Student: The target is a heavy-metal-associated domain-containing protein from Dialister.

Target sequence: MDYQRVSIKGMGCENCEKKIRAAFEALPGVKEVTASHETGVAEVFLEAGVPEKTEGMYEKALSGIEGYEVTGVEE

Starting nanobody: QLQLVESGGGLVQAGGSMRLSCAASGSISDSQWGWHRQAPGKQRELVAAIKQDILMYWDSVKGRFTISRDNTKNTVYLQMNSLKVEDTAVYYCARRRRIGGEYYWYWGQGTQVTVSS

Predicted starting complex, target first:
Amino acid sequence: MDYQRVSIKGMGCENCEKKIRAAFEALPGVKEVTASHETGVAEVFLEAGVPEKTEGMYEKALSGIEGYEVTGVEE
Amino acid sequence: QLQLVESGGGLVQAGGSMRLSCAASGSISDSQWGWHRQAPGKQRELVAAIKQDILMYWDSVKGRFTISRDNTKNTVYLQMNSLKVEDTAVYYCARRRRIGGEYYWYWGQGTQVTVSS
């Protein structure tokens, strides 16, 4: 599986989805991001050979925007 | 080939200001742009990024640094104010771009910023 599921508190609208995608896309090795305010989950697709990122790495990425918190990361 | 050229680095006193520029060769406007930095003995870290109208800033640079873009010049800027010694690092311009269904990262060669006390 080449992606991680990231649960996010505070993602309430389509504009929130755009901000979260932009923040995670800023991380090196991220290939693509989907985000759904309906589920509160972002799917982060990594380039081949890139190690899975930690919850702390995702939380740091979100610190580049305001109002969002990572609540979990699933493989 | 698209290349990124950083300029504007150098030596500056603490409390001072400096503007970095990153010019792309070629006319492309729909990418995500970022500034990263690497201090001696540390890992490269995100500083600021811009995608469309979304501006992002990390850590202690919030309120001091401003990222901006001039689409007519294909140039991204990093205005750095209230500089501190801990801002000393090599600053890299980065671009994330989609070509043929794949995403590619492009990096400049880096420009040294040295903040003296």
């Amino acid at each position: 599986m080449d992606y991680q599921r990231v649960s996010i508190k505070g993602m309430g609208c389509e504009n929130c989805e755009k901000k979260i995608r932009a923040a995670f896309e800023a991380l090196p090795g991220v290939k693509e991001v989907t985000a759904s305010h309906e589920t509160g989950v972002a799917e982060v697709f990594l380039e081949a050979g890139v190690p899975e990122k930690t919850e702390g790495m995702y939380e740091k990425a979100l610190s580049g925007i305001e109002g969002y918190e990572v609540t979990g990361v699933e493989e | 080939q698209l290349q990124l050229v950083e300029s504007g680095g150098g030596l500056v006193q603490a409390g001072g200001s400096m503007r970095l520029s990153c010019a792309a060769s070629g006319s492309i406007s729909d990418s995500q742009w970022g500034w990263h930095r690497q201090a001696p003995g540390k890992q490269r870290e995100l500083v600021a990024a811009i995608k469309q109208d979304i501006l992002m800033y990390w850590d202690s640079v919030k309120g001091r640094f401003t990222i901006s873009r001039d689409n007519t010049k294909n140039t991204v800027y990093l205005q750095m104010n209230s500089l501190k010694v801990e801002d000393t690092a090599v600053y890299y311009c980065a671009r994330r771009r989609r070509i043929g269904g794949e995403y590619y990262w492009y990096w400049g060669q880096g420009t040294q910023v040295t903040v003296s006390s």

Tutor: All structures and outcomes here are computed rather than measured, with binding predicted from a model's score for the interface.

Student: Numbering each chain sequentially, what does M56Y in the binder's CDR2 do?

Tutor: It ranks far worse than the starting design. The methionine lies against target A22, A23, G64 and I65, whereas the tyrosine variant cannot be placed reliably. A rigid ring may be too bulky where a flexible chain fits.

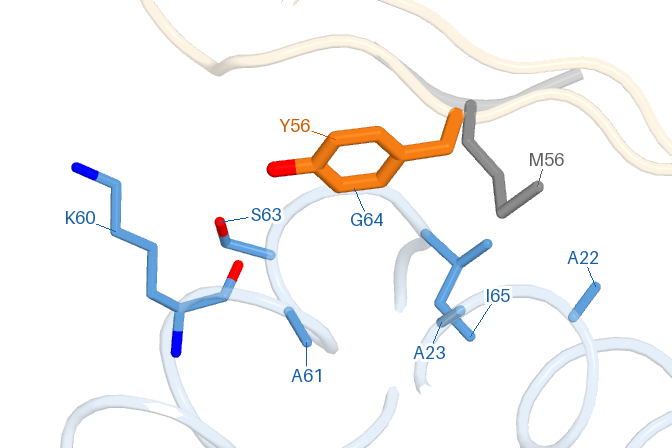
M56Y is overlaid on the parent's pose near target A22, A23, G64 and I65, with the old side chain gray, the new one orange and target residues blue. The close-ups each come from a single predicted structure, whose polar contacts are dashed; some don't hold up in repeat predictions, and the text doesn't count them.

Student: What about W58S, also in CDR2?

Tutor: Predicted affinity is much lower. The tryptophan touches target A26, K60, A61 and G64 and hydrogen-bonds to the backbone of K60 and A61. With serine, no dependable binding geometry emerges, probably because it is too small to cover that helical surface.

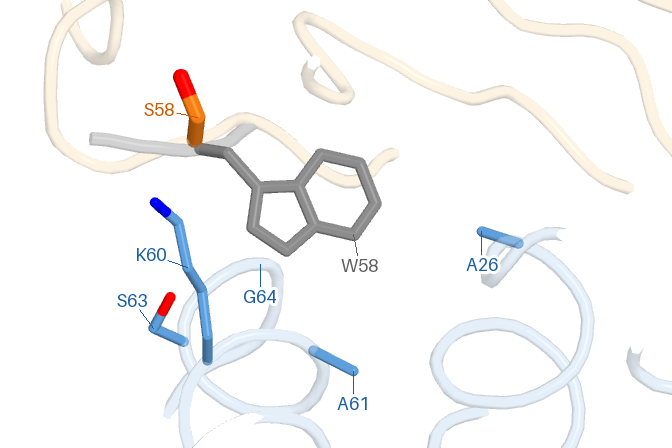
W58S is superimposed on the parent's pose beside target A26, K60, A61 and G64.

Student: And A49L in the same loop?

Tutor: It ranks about the same, so the parent stays. Alanine only grazes target A26, and leucine only grazes A22 and A26. Other contacts shift: binder M56, for example, gains target K19 but loses G64. The gains and losses may cancel.

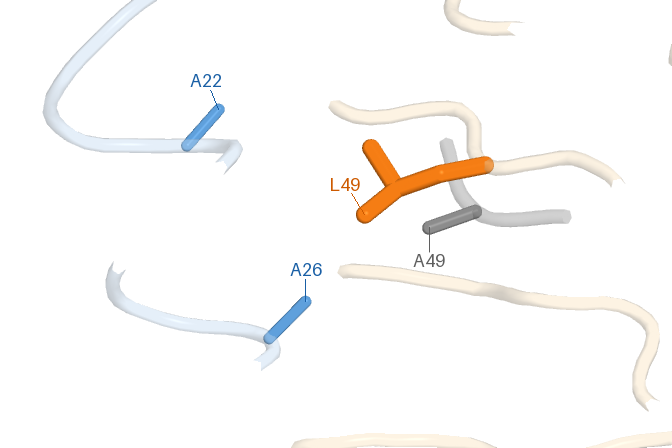
A49L is shown with target A22 and A26.

Student: How does Y103V in CDR3 fare?

Tutor: This variant ranks better and becomes the parent. Tyrosine rests on target K31 and E32, and valine keeps only K31. However, binder R98 now touches E32 and hydrogen-bonds to the K31 backbone, while binder R96 gains a bond to the backbone of target E25. The smaller residue may give these arginines room to settle.

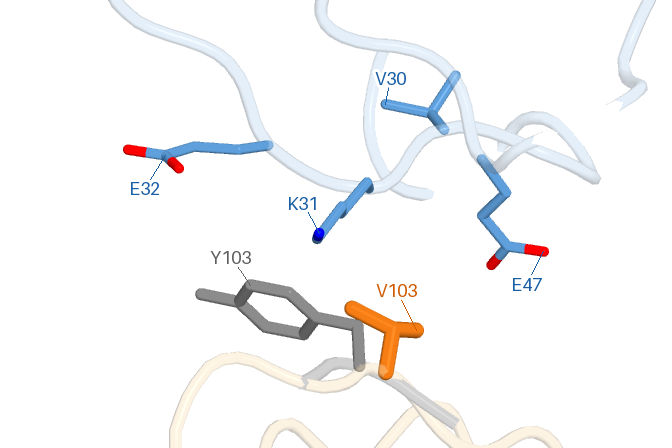
Y103V appears beside target K31 and E32.

Student: What happens with I54M in CDR2?

Tutor: By the score it is far inferior. Isoleucine sits against K18, K19 and A22 on a target helix, and with methionine the binder's placement becomes uncertain. Both are hydrophobic, so the compact, branched shape seems to matter.

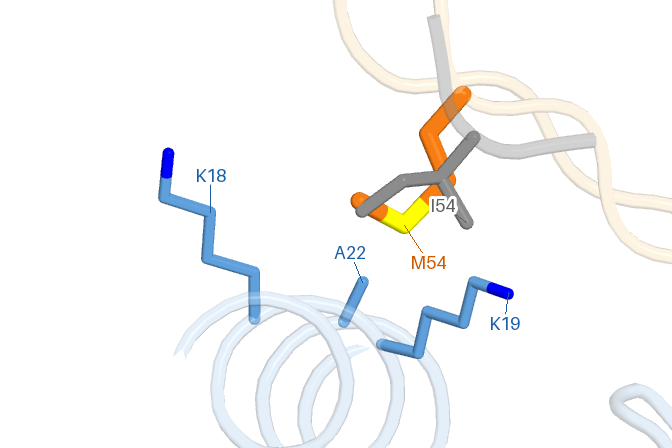
I54M is shown near target K18, K19 and A22.

Student: And W33F in CDR1?

Tutor: It is predicted to be helpful and is carried forward with Y103V. Neither aromatic residue makes a lasting contact with the target, and elsewhere binder R98 stops packing against target E32. The contacts do not explain the gain.

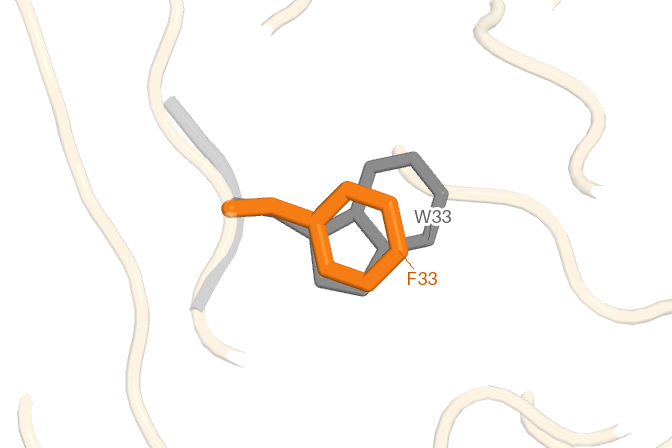
W33F is shown with no target residue close enough to draw.

Student: What does Y57S in CDR2 do?

Tutor: It ranks far worse than the parent. The tyrosine's backbone hydrogen-bonds to the backbone of target G64, but serine merely brushes that residue. Binder M56 also loses G64, though binder D59 gains contact with target S63. Serine has the same backbone groups, so the loss suggests a local shift of the chain.

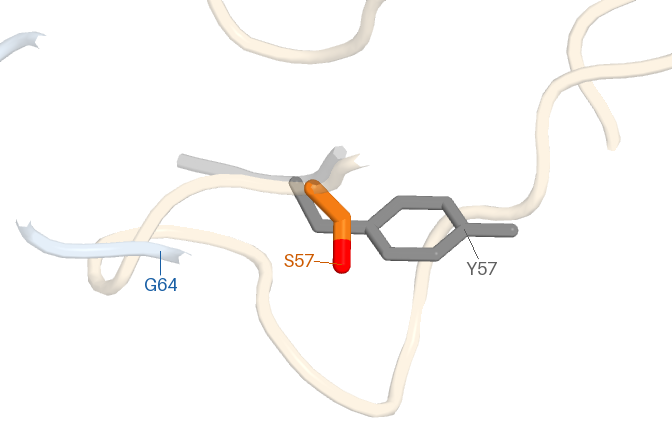
Y57S is drawn next to target G64.

Student: How about R96P in CDR3?

Tutor: The substitution is predicted to be very harmful. Arginine lies along target E25 and hydrogen-bonds to the K31 backbone, while proline holds no stable contact. Binder R98 also gives up a salt bridge to target E32 and touches E25. Proline cannot donate a hydrogen bond and may reshape the loop.

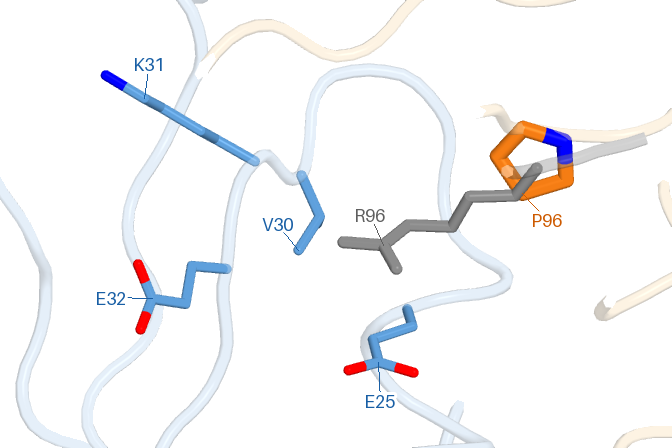
R96P is shown with target E25, V30, K31 and E32.

Student: Back in CDR2, what about M56V?

Tutor: Its predicted affinity is far lower. Valine keeps target A23 and G64 but loses A22 and I65. Binder W58 also loses its bond to the target A61 backbone and its contact with G64. Taken with the tyrosine result, this suggests that the site needs a side chain both long and slender.

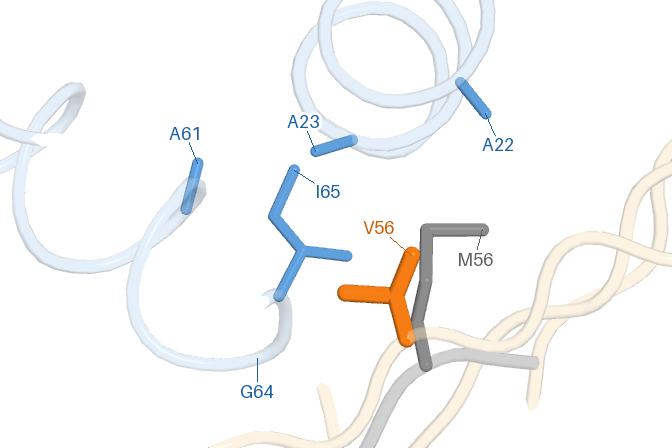
M56V appears among target A22, A23, G64 and I65.

Student: And W105M in CDR3?

Tutor: It is predicted to be harmless, but brings no gain and is not kept. Tryptophan touches target A26, L27 and P28, whereas methionine has no consistent partner. Those contacts apparently contribute little, despite the size of the ring.

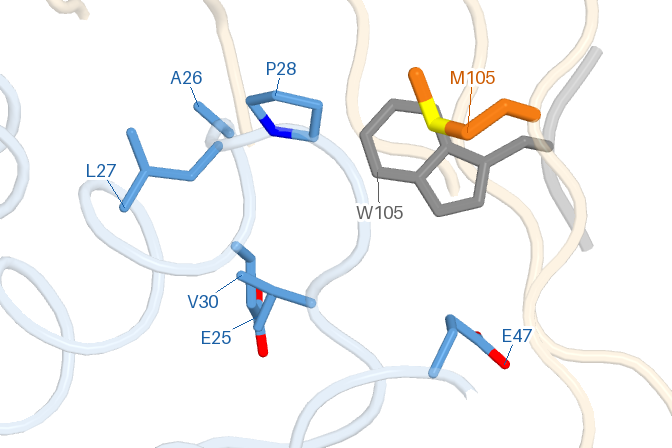
W105M is shown near target A26, L27 and P28.

Student: What comes of R96Y?

Tutor: The variant is far inferior by the score. The parent's arginine meets target E25 and the K31 backbone, but with tyrosine there is no trustworthy model of the complex. A stiff aromatic side chain probably cannot reproduce arginine's flexible reach and hydrogen bonding.

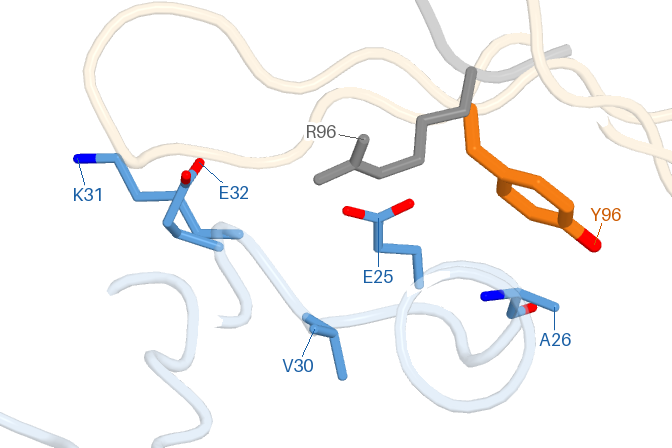
R96Y is laid over the parent's pose near target E25, V30 and K31.

Student: How does Q32L in CDR1 compare?

Tutor: It is superior by the score and joins Y103V and W33F in the parent. Glutamine hydrogen-bonds to the backbone of target A22 and touches E25. Leucine gives up that bond and nestles against A22, E25 and A26, while binder framework residue L46 loses A26. This alanine-rich helix face seems to suit a nonpolar partner better than an amide.

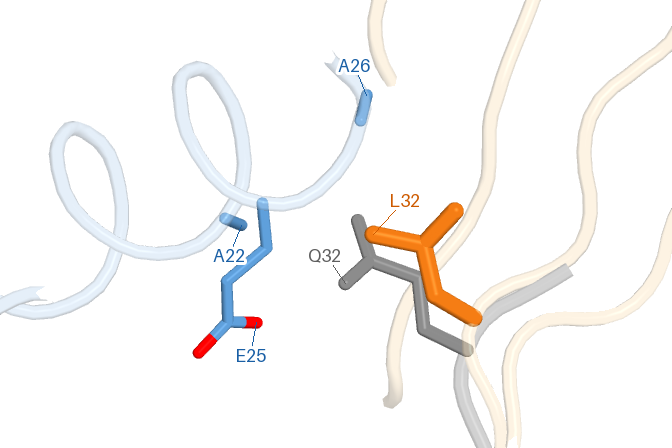
Q32L is drawn with target A22, E25 and A26.

Student: What about R96G on this parent?

Tutor: It ranks far worse. Here arginine leans on target E25 and hydrogen-bonds to the backbone of E25, V30 and K31. With glycine, the binder finds no convincing position. Removing the side chain eliminates those donors and may also loosen CDR3.

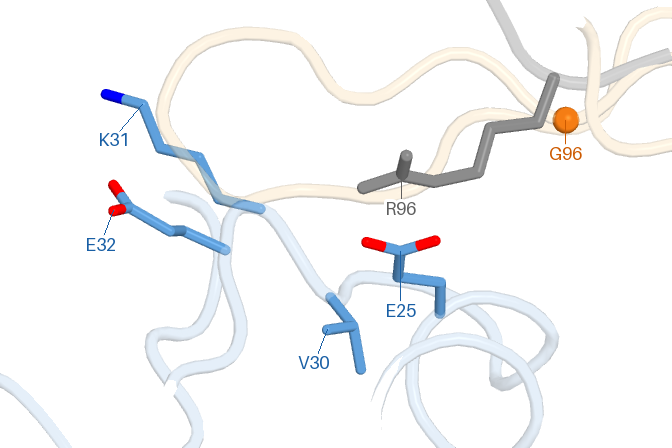
R96G is overlaid on the parent's pose beside target E25, V30 and K31.

Student: And Y57S, now that the parent carries Q32L?

Tutor: This time predicted affinity is about unchanged, and the parent keeps its tyrosine. Serine preserves the backbone hydrogen bond to target G64, although binder W58 loses its packing against target K60. Across both Y57S variants, the outcome tracks whether the G64 bond survives. That suggests backbone position matters more than the ring, and that a substitution's cost can depend on its parent.

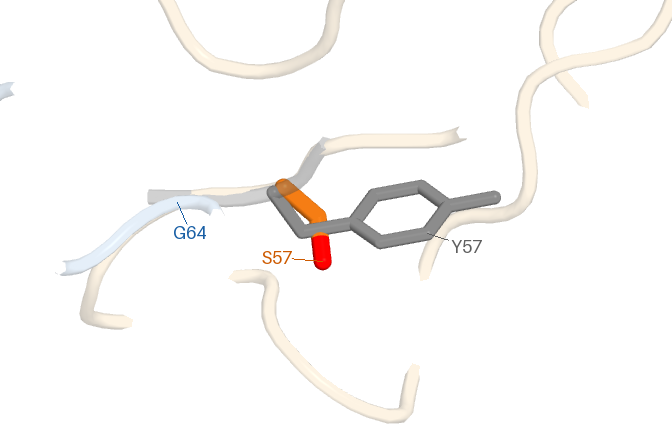
Y57S is shown beside target G64.

Student: What does W58D do?

Tutor: It is predicted to be severely harmful. Aspartate forms a salt bridge with target K60, replacing tryptophan's packing against K60 and G64 and its bonds to the K60 and A61 backbone. Meanwhile, binder D59 loses its own bridge to K60, and binder M56 loses G64. The new charge seems only to take over a neighbour's partner while, like serine, leaving the surface uncovered.

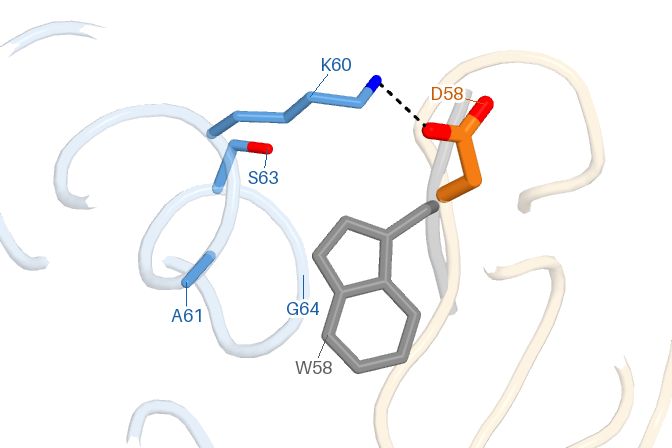
W58D appears with target K60, A61, S63 and G64.

Student: How about R98N in CDR3?

Tutor: It ranks roughly level with the parent and is not adopted. Arginine hydrogen-bonds to the backbone of target K31 and forms a salt bridge with target E32, while asparagine makes no persistent contact. Such polar interactions may add little when water can stand in for them.

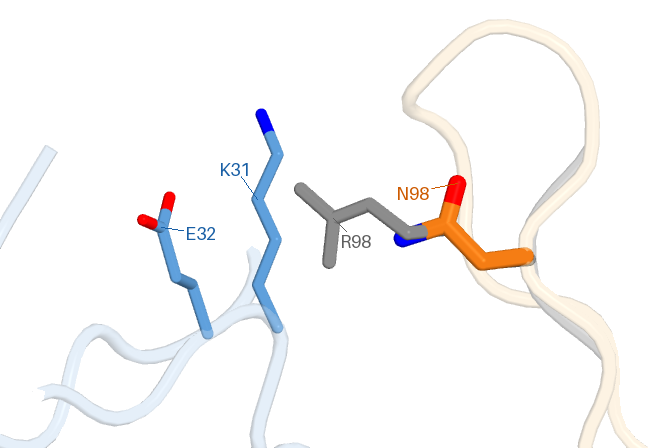
R98N is shown near target K31 and E32.

Student: What happens with L32V in CDR1?

Tutor: Predicted affinity drops sharply. Leucine spans target A22, E25 and A26, but valine reaches only A26, and binder R96 loses its bond to the E25 backbone. Binder W105 gains contacts with target L27 and P28 and a hydrogen bond to E47, without making up the difference. Being nonpolar is apparently not enough, since even glutamine has a reach that valine lacks.

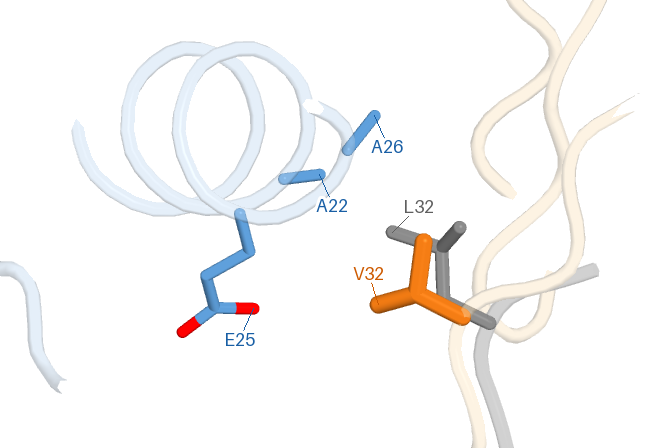
L32V is drawn beside target A22, E25 and A26.

Student: And R96K?

Tutor: It ranks worse, though the drop is smaller than with proline, tyrosine or glycine. Lysine keeps the hydrogen bonds to the backbone of target E25 and V30, but loses the K31 bond and the packing against E25. A long, positive side chain seems to do part of the job, while arginine's broad guanidinium group can bridge more of the backbone.

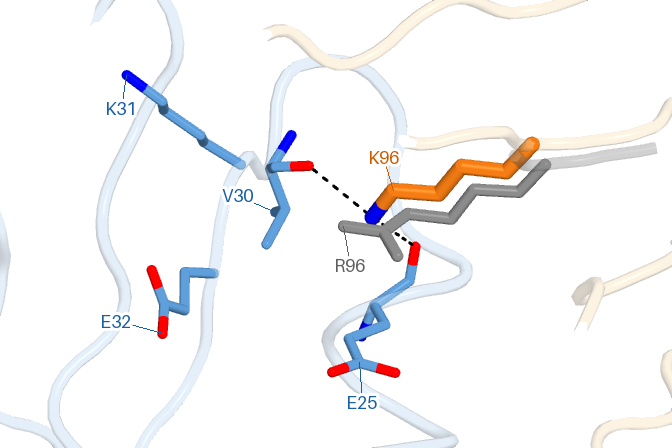
R96K is shown with target E25, V30, K31 and E32.

Student: Which design is best overall?

Tutor: The one carrying Q32L/W33F/Y103V. It ranks far better than the start, and its interface is predicted with confidence.

Final sequence: QLQLVESGGGLVQAGGSMRLSCAASGSISDSLFGWHRQAPGKQRELVAAIKQDILMYWDSVKGRFTISRDNTKNTVYLQMNSLKVEDTAVYYCARRRRIGGEVYWYWGQGTQVTVSS

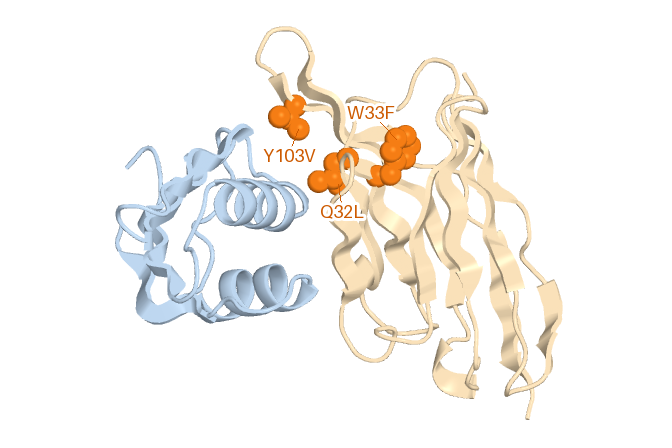
The whole final complex shows the target in pale blue and the binder in pale orange, with the Q32L/W33F/Y103V side chains as orange spheres.

Student: What does this target want from a binder?

Tutor: The predictions favor closely fitted hydrophobic side chains over the target's helices. On the binder, that means leucine at 32 across target A22, E25 and A26, isoleucine at 54 against K18, K19 and A22, methionine at 56 reaching from A22 and A23 to G64 and I65, and tryptophan at 58 by K60, A61 and G64.

They also favor hydrogen bonds to the target's backbone, especially from binder R96 to E25, V30 and K31, and from the backbone of binder position 57 to G64. Valine at 103 and phenylalanine at 33 are preferred to the larger starting residues, perhaps for indirect reasons. Binder K51 and D59 form salt bridges with target E25 and K60 respectively, but no variant tests them directly, while A49L, R98N and W105M make little difference.

The changes to avoid in the binder are valine at 32 or 56, a bulky ring at 56, methionine at 54, a small polar or acidic residue at 58, and replacing the arginine at 96, even with lysine. Serine at 57 is risky, and is tolerated only in the variant that keeps its backbone bond.